Engineer: The target is a DUF3343 domain-containing protein from Bacillota, possibly just one domain of it: MDTPAQPYLVITFPSTHAALKFDSAFKEKGAAKLVPVPREISSSCGLAARLPDQDATKLVASLAALDVEYEEIYRLVPGAKPRCLAPSPGR

The starting minibinder has 87 residues: SEELRRRFRRLMRRARREIRRLADRFGFEEDDARFFIALFRYFLYMVMEGEGEGVRERLEYLLEDYPEDFREEFLELFEEFIREFMR

Structure prediction before any mutation:
Amino acid sequence: MDTPAQPYLVITFPSTHAALKFDSAFKEKGAAKLVPVPREISSSCGLAARLPDQDATKLVASLAALDVEYEEIYRLVPGAKPRCLAPSPGR
Amino acid sequence: SEELRRRFRRLMRRARREIRRLADRFGFEEDDARFFIALFRYFLYMVMEGEGEGVRERLEYLLEDYPEDFREEFLELFEEFIREFMR
């Protein structure tokens, strides 16, 4: 009941195809789920992935290893503004 | 072909309205509606391209956290549009 708000990560994608590729490839590596893009975040498509808080640098490396395109990675804390953790250079 | 692309766009304009109406009936917000529309568009396109095997099961999985009656209405709508496209 009095559990502290926990941060979590949201990945946005350049396309629905990229999001679904993520879902197929990454699902076996951890607890990730496709969800609606939170209204506080701007995205090119309506699908985002929600994951437990974790090292964004390692997450980016995993996405690259899986050949999954992503747009941005945000950390969300309920009640706070999203913080962008992983804009790739030029994104 | 150009004609197929035009038919797809026409169907999707109607599908967006139907999906938003459905989402509104279940009390879902705009971000949920955009999620449903993105899935609907993608998988309808896959069926149009002949890649439709397993699409229903995939959609059931992607919508597993939504109410069962919503999922059934969504899938029925999807099947209706497939039948119309293949007419």
């Amino acid at each position: 009941m009095d559990t502290p708000a926990q941060p979590y990560l949201v990945i946005t994608f350049p396309s629905t195809h990229a999001a679904l590729k993520f879902d197929s490839a990454f699902k076996e590596k951890g607890a990730a789920k496709l969800v609606p893009v939170p209204r506080e975040i701007s995205s090119s498509c309506g699908l985002a992935a929600r994951l437990p808080d974790q090292d964004a640098t390692k997450l980016v490396a995993s996405l690259a290893a899986l050949d999954v395109e992503y747009e941005e990675i945000y950390r969300l804390v309920p009640g706070a503004k999203p913080r962008c953790l992983a804009p790739s250079p030029g994104r | 072909s150009e004609e197929l692309r035009r038919r797809f766009r026409r169907l999707m304009r109607r599908a967006r309205r139907e999906i938003r109406r459905l989402a509104d009936r279940f009390g879902f917000e705009e971000d949920d509606a955009r999620f449903f529309i993105a899935l609907f568009r993608y998988f309808l396109y896959m069926v149009m391209e002949g890649e439709g095997e397993g699409v229903r099961e995939r959609l059931e999985y992607l919508l597993e956290d939504y109410p069962e009656d919503f999922r059934e209405e969504f899938l029925e709508l999807f099947e209706e549009f497939i039948r119309e496209f293949m007419r």

Where does it sit?

Analyst: Its second and third helices face a site made of the target's helical T16, H17, L20 and D23, strand residues K33 to P36 and L47, and loop residues V37 to R39 and S43 to G46. Structures and binding effects here are all computational predictions, with no experimental measurements behind them.

Engineer: The first candidate makes the binder edits F35H, L39M, Y61F and L62T. What happens?

Analyst: In helix 2, F35 covers target L34, V35, P36 and L47, and L39 meets L47. In helix 3, Y61 touches target K27, and L62 meets L20 and L34. The set is expected to hurt badly, leaving no reliable placement. Polar replacements on a greasy surface may be responsible, but no edit is isolated.

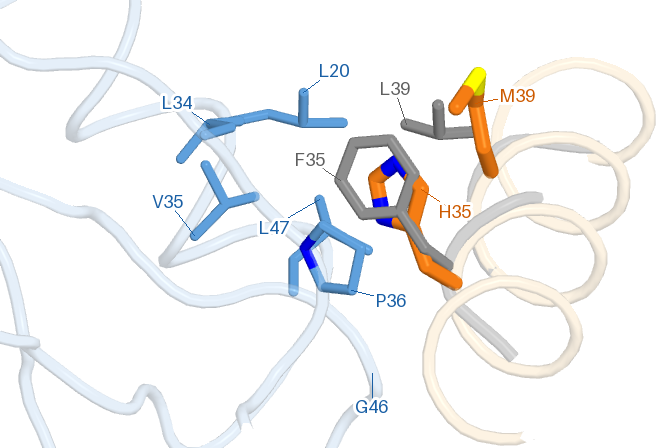
F35H and L39M near target L34, V35, P36 and L47, overlaid on the earlier pose, with old side chains gray, new ones orange and target residues blue. The close-ups each come from a single predicted structure, whose polar contacts are dashed; some don't hold up in repeat predictions, and the text doesn't count them.

Engineer: What about D32E, F43I, L62E and D65E?

Analyst: Binder D32 grazes target P36, F43 and L62 share target L20, L62 also meets L34, and D65 forms a salt bridge with target K33. Expect these to hurt greatly. The binding arrangement becomes uncertain, and a charge at the hydrophobic position 62 is one suspect.

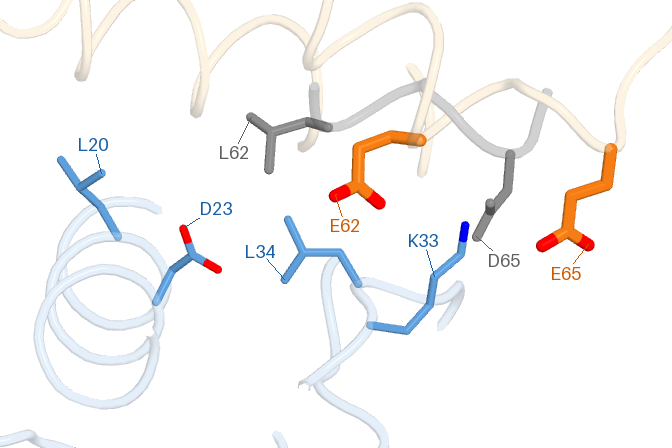
L62E and D65E with target L20, D23, K33 and L34.

Engineer: Binder R34, in helix 2, has no stable partner on the target. How does R34V do?

Analyst: It is expected to hurt. Valine just brushes target G46, so the contacts explain little. Its poor fit to helices could matter.

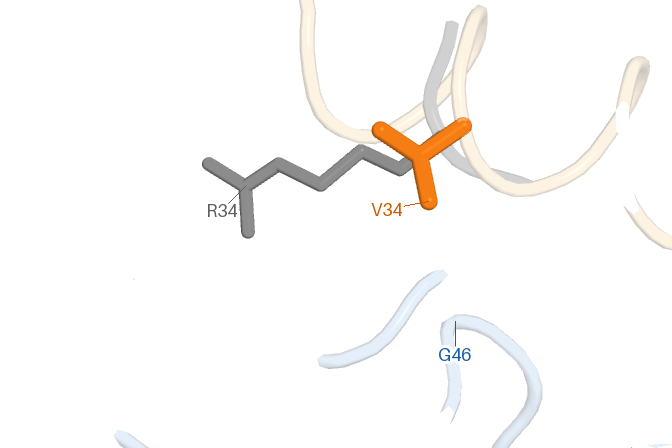
R34V beside target G46.

Engineer: And D32Y, A38N, R58L and E64Q together?

Analyst: D32 skims target P36, and A38 skims T16 and L47. R58 hydrogen-bonds to target S24 and the L20 backbone, while E64 pairs with K33. This combination is expected to hurt severely, and no trustworthy pose emerges. Losing the polar links at 58 and 64 may contribute.

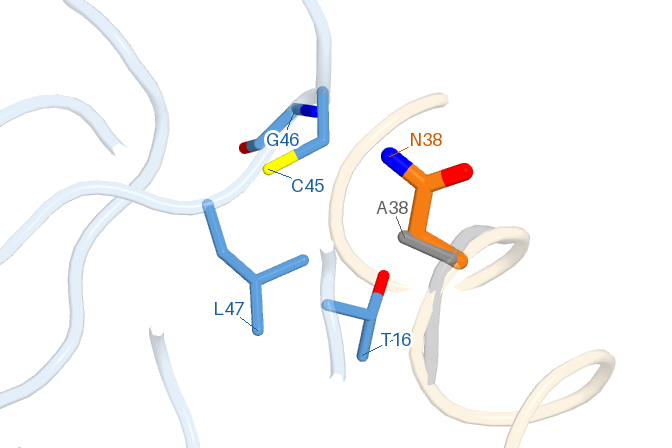
A38N with target T16, C45, G46 and L47.

Engineer: D31, in helix 2, lies loosely against target P36, V37 and R39. What does D31N do?

Analyst: That edit is expected to help, and it joins the best design so far. N31 settles against target P36 and hydrogen-bonds to the V37 backbone. An amide can donate a hydrogen bond where a carboxylate cannot, which probably suits this exposed backbone.

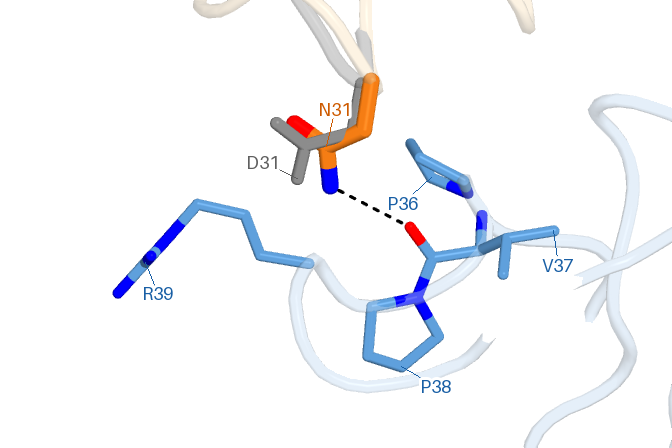
D31N with target P36, V37, P38 and R39.

Engineer: With N31 in place, try F35A. The ring spans target L34, V35, P36 and L47.

Analyst: The prediction is that it hurts a great deal. Alanine reaches only P36 and L47. Binder R34 gains a bond to the target S43 backbone, but N31 leaves P36, L62 leaves L34, and R58 loses a salt bridge to D23. The ring seems to seat its neighbours too.

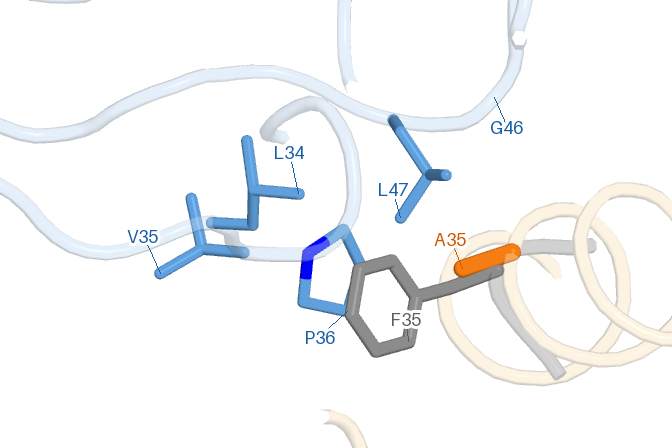
F35A with target L34, V35, P36 and L47.

Engineer: How about A38D, Y42H, M48A and R58Y?

Analyst: A38 is only glancing at target T16 and L47. Y42 rests on T16, H17 and L20, hydrogen-bonding to H17. M48 has no lasting target contact, and R58 engages target L20, D23 and S24. Together the edits are expected to help, and all carry into the best design so far.

D38 bonds to the target G46 backbone, H42 keeps the packing without the H17 bond, and A48 stays out of contact. Y58 lies on L20 and hydrogen-bonds to D23. Binder R34 now bonds to the backbone of target S43 and S44 and leans on C45. A better hold on that loop is a plausible reason, though the credit belongs to the set.

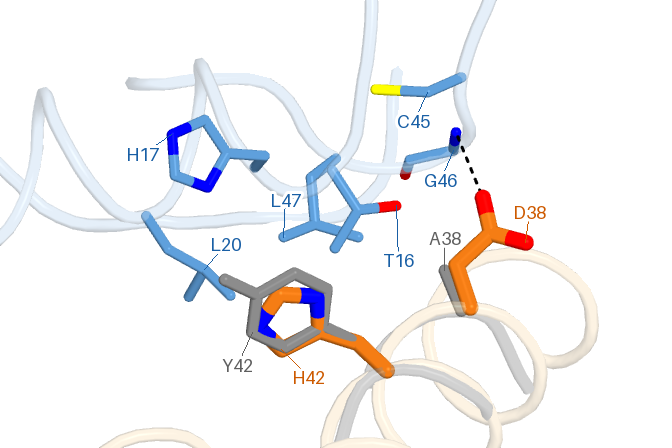
Y42H and A38D with target T16, H17, L20, G46 and L47.

Engineer: Y61 now only grazes target D23. What comes of Y61W?

Analyst: It is expected to hurt heavily. W61 gains packing and a backbone hydrogen bond with target K33, and binder D38 meets T16 and L47. However, N31 loses P36, H42 loses T16, and Y58 loses L20. The bigger ring may pull the binder off better contacts.

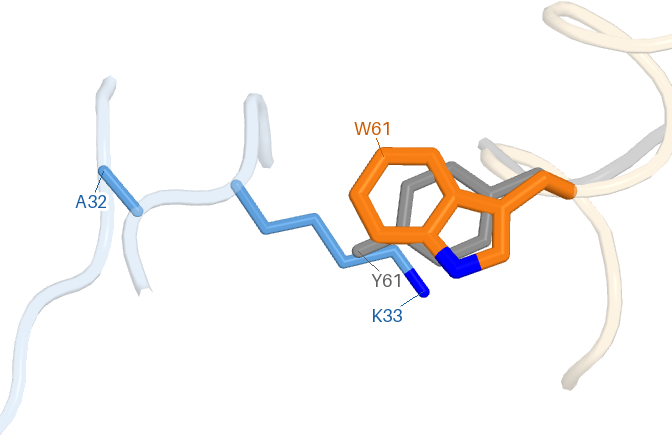
Y61W near target A32 and K33, with the old binder overlaid on the new pose.

Engineer: Back at F35, on target L34, V35, P36 and L47, what about F35V?

Analyst: Expect it to hurt sharply. Valine keeps only P36 and L47. Although L62 picks up target L20, binder R34 loses S44 and C45, and E64 loses its K33 salt bridge. Like alanine, valine is probably too short to cover the strand.

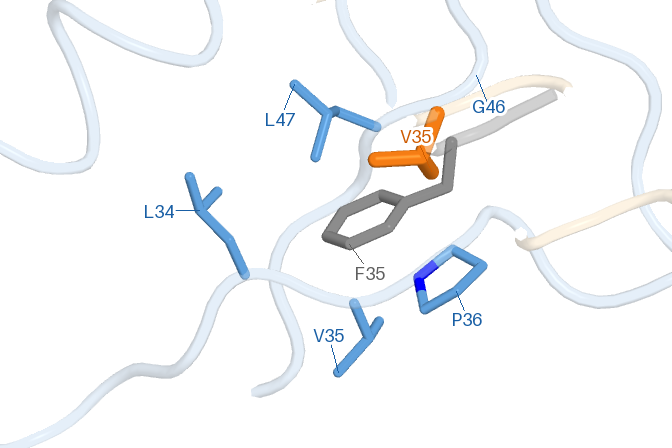
F35V with target L34, V35, P36 and L47.

Engineer: Y58 lies on target L20 and bonds to D23. And Y58K?

Analyst: Little change is expected, so tyrosine stays. Lysine forms a salt bridge with D23, but gives up L20 and approaches the like charge of target K29. These effects may cancel.

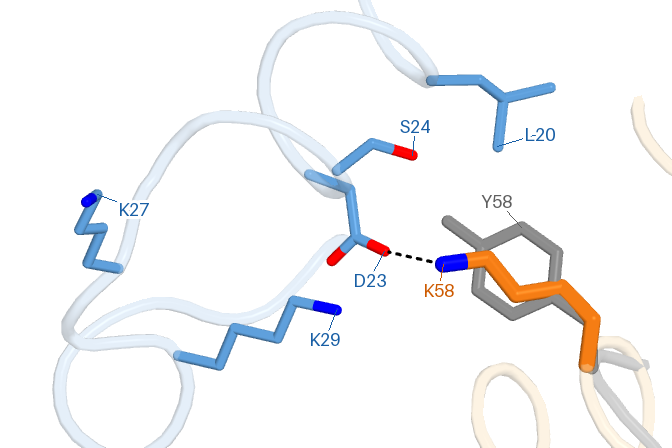
Y58K with target L20, D23, S24 and K29.

Engineer: Take E29K, D32E, R34I and L39G.

Analyst: Binder E29, in a loop, pairs with target R39, and D32 skims P36. R34 holds target S43 to G46, and L39 meets L47. This candidate is expected to hurt a lot. K29, I34 and G39 keep only faint contact, and N31 leaves P36 for target R39. E32 does meet P36, and H42 bonds to T16, but the lost salt bridge, loop bonds and leucine packing probably outweigh those gains.

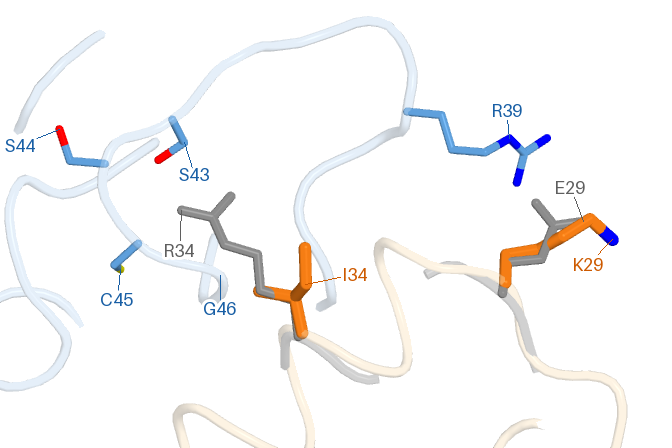
R34I and E29K with target R39 and S43 to G46.

Engineer: What of R34Y, D38E, L62Y and E64D?

Analyst: R34 and D38 bond to the backbone of the target's S43 to G46 loop, L62 touches target L34, and E64 pairs with K33. The edits are expected to hurt substantially. Y34 finds no stable partner, E38 moves to target T16 and L47, and D64 keeps its salt bridge. Y62 adds L20 and D23, which Y58 loses, and binder L39 leaves L47. Releasing the loop and crowding Y58 are both possible causes.

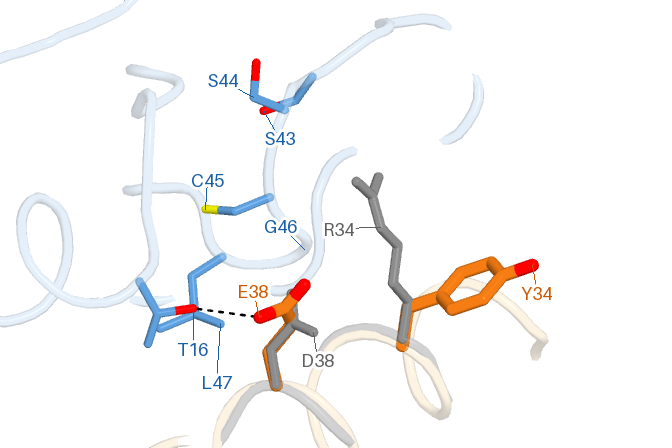
D38E and R34Y with target T16, S43 to G46, and L47.

Engineer: D65, in a loop, rests against target K33 and forms a salt bridge with it. Does D65N matter?

Analyst: It is expected to be roughly neutral, and is not kept. Asparagine hardly reaches K33. Binder E64 also pairs with that lysine, which may make this bridge dispensable.

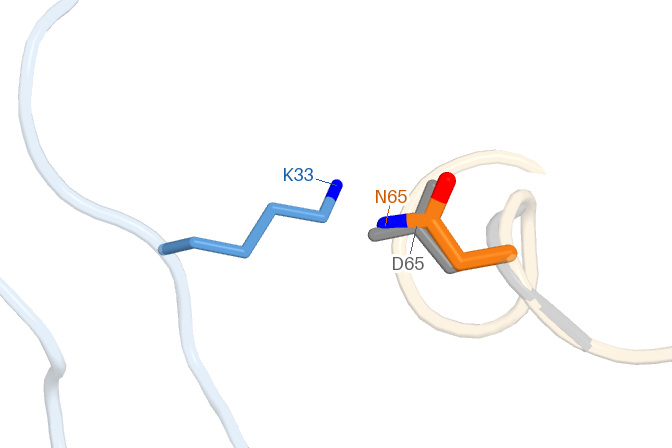
D65N beside target K33.

Engineer: Consider N31D, D32H, D38N and Y58K.

Analyst: N31 holds target P36 and the V37 backbone, D32 grazes P36, D38 bonds to G46, and Y58 meets L20 and D23. In combination, they are expected to hurt markedly. D31 and H32 touch P36, N38 touches L47, and K58 only skims target S24. The V37 and G46 bonds go, along with R34's hold on the loop, so lost backbone bonding is a likely cause.

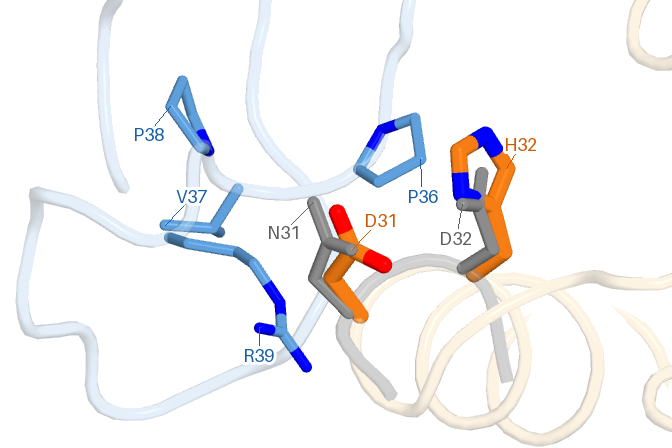
N31D and D32H with target P36, V37, P38 and R39.

Engineer: How does Y61L fare, given that light touch on target D23?

Analyst: No real difference is expected, and Y61 remains. Leucine makes no persistent contact. The position apparently contributes little, though tryptophan suggests it can interfere.

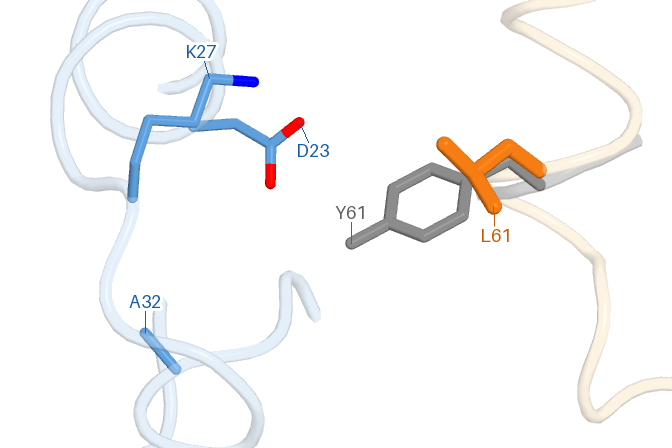
Y61L with target D23, K27 and A32.

Engineer: And D32S, R34Y, F35V and Y61F?

Analyst: D32 and Y61 skim target P36 and D23 respectively, R34 holds the loop, and F35 covers the strand. Expect this group to hurt considerably. The binder shifts, with S32 and Y34 out of contact, V35 on target G46 and L47, and F61 on K33. N31 loses P36 and V37, and D38 trades G46 for T16. F35V is damaging alone, so it probably contributes.

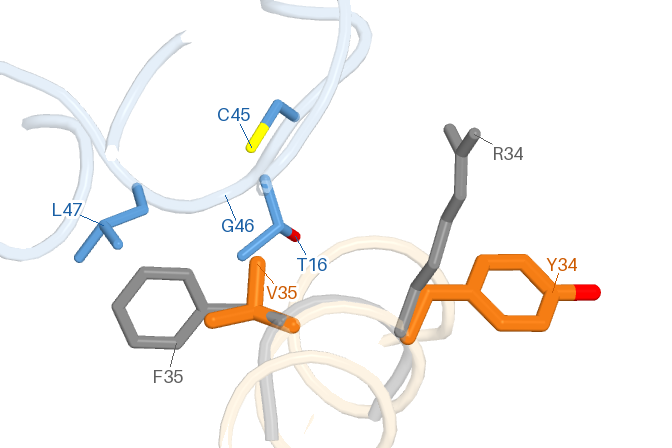
F35V and R34Y near target T16, C45, G46 and L47, with the old binder overlaid on the new pose.

Engineer: D38 bonds to the target G46 backbone. What does D38N do alone?

Analyst: It is expected to hurt. N38 lies on target L47 instead, binder R34 loses its S43 and S44 bonds, and E29 loses target R39. The carboxylate may both accept a backbone hydrogen bond and position R34, one helical turn away.

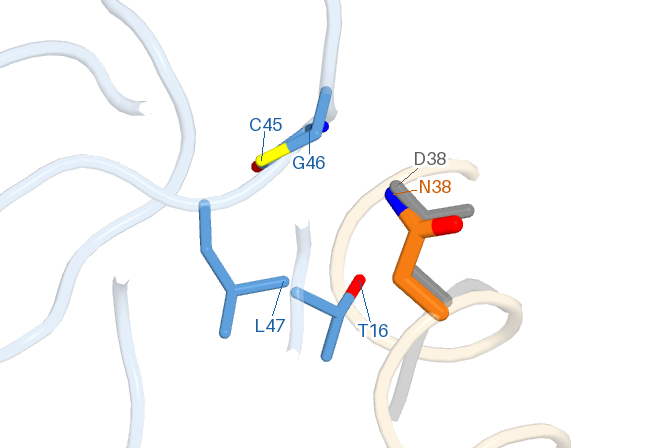
D38N with target T16, C45, G46 and L47.

Engineer: Binder F43, in helix 2, rests on target L20. What about F43Y?

Analyst: That hydroxyl is expected to hurt greatly. Y43 still meets L20, but Y58 no longer does. The contacts hardly explain so large an effect, though a polar group may fit poorly in this hydrophobic cluster.

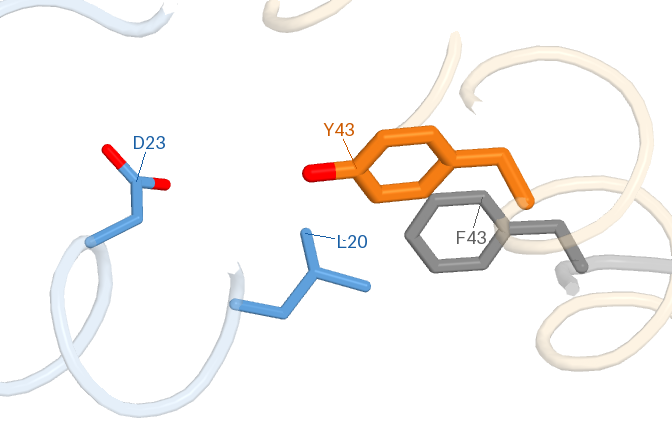
F43Y with target L20 and D23.

Engineer: D32 just skims target P36. What does D32H do alone?

Analyst: The expected effect is negligible, so D32 stays. Histidine sits against P36, and N31 gains target R39. Extra contact at this edge seems to buy little.

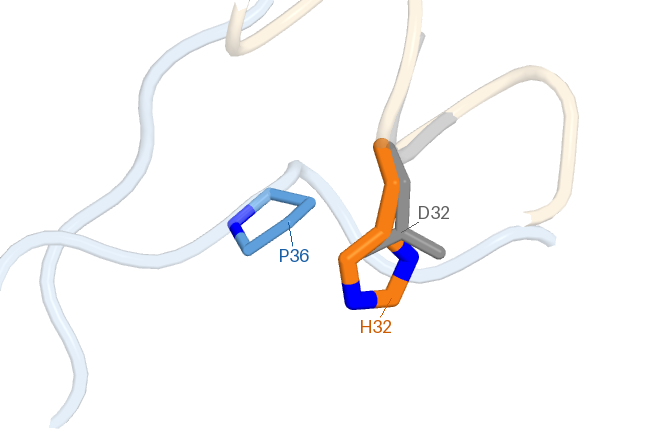
D32H beside target P36.

Engineer: Which design is best overall?

Analyst: The one carrying D31N, A38D, Y42H, M48A and R58Y. It is predicted to be far better than the start, with a confidently modelled interface: SEELRRRFRRLMRRARREIRRLADRFGFEENDARFFIDLFRHFLYMVAEGEGEGVREYLEYLLEDYPEDFREEFLELFEEFIREFMR

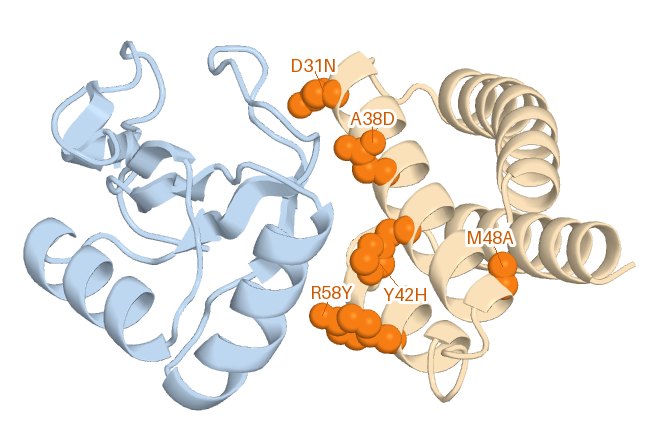
The final complex, with the target pale blue, the binder pale orange and side chains that differ from the start as orange spheres.

Engineer: So what does this target want from a binder?

Analyst: The predictions favor a hydrophobic centre, with binder F35 across target L34, V35, P36 and L47, and F43 on L20. L39, H42 and L62 complete that surface, though they are never edited alone.

Around it, they favor partners for the target's backbone: an amide at binder 31 for V37, aspartate at 38 for G46, and arginine at 34 for S43 and S44. Tyrosine or lysine at 58 can serve target D23. Acidic E29 and E64 face target R39 and K33, while histidine at 32, leucine at 61 and asparagine at 65 are each tolerated.

The edits to avoid, by these predictions, are shrinking F35, adding a hydroxyl to F43, neutralizing D38, and placing valine at 34 or tryptophan at 61. New contacts tend not to pay when they displace those at the centre or along the target's loops.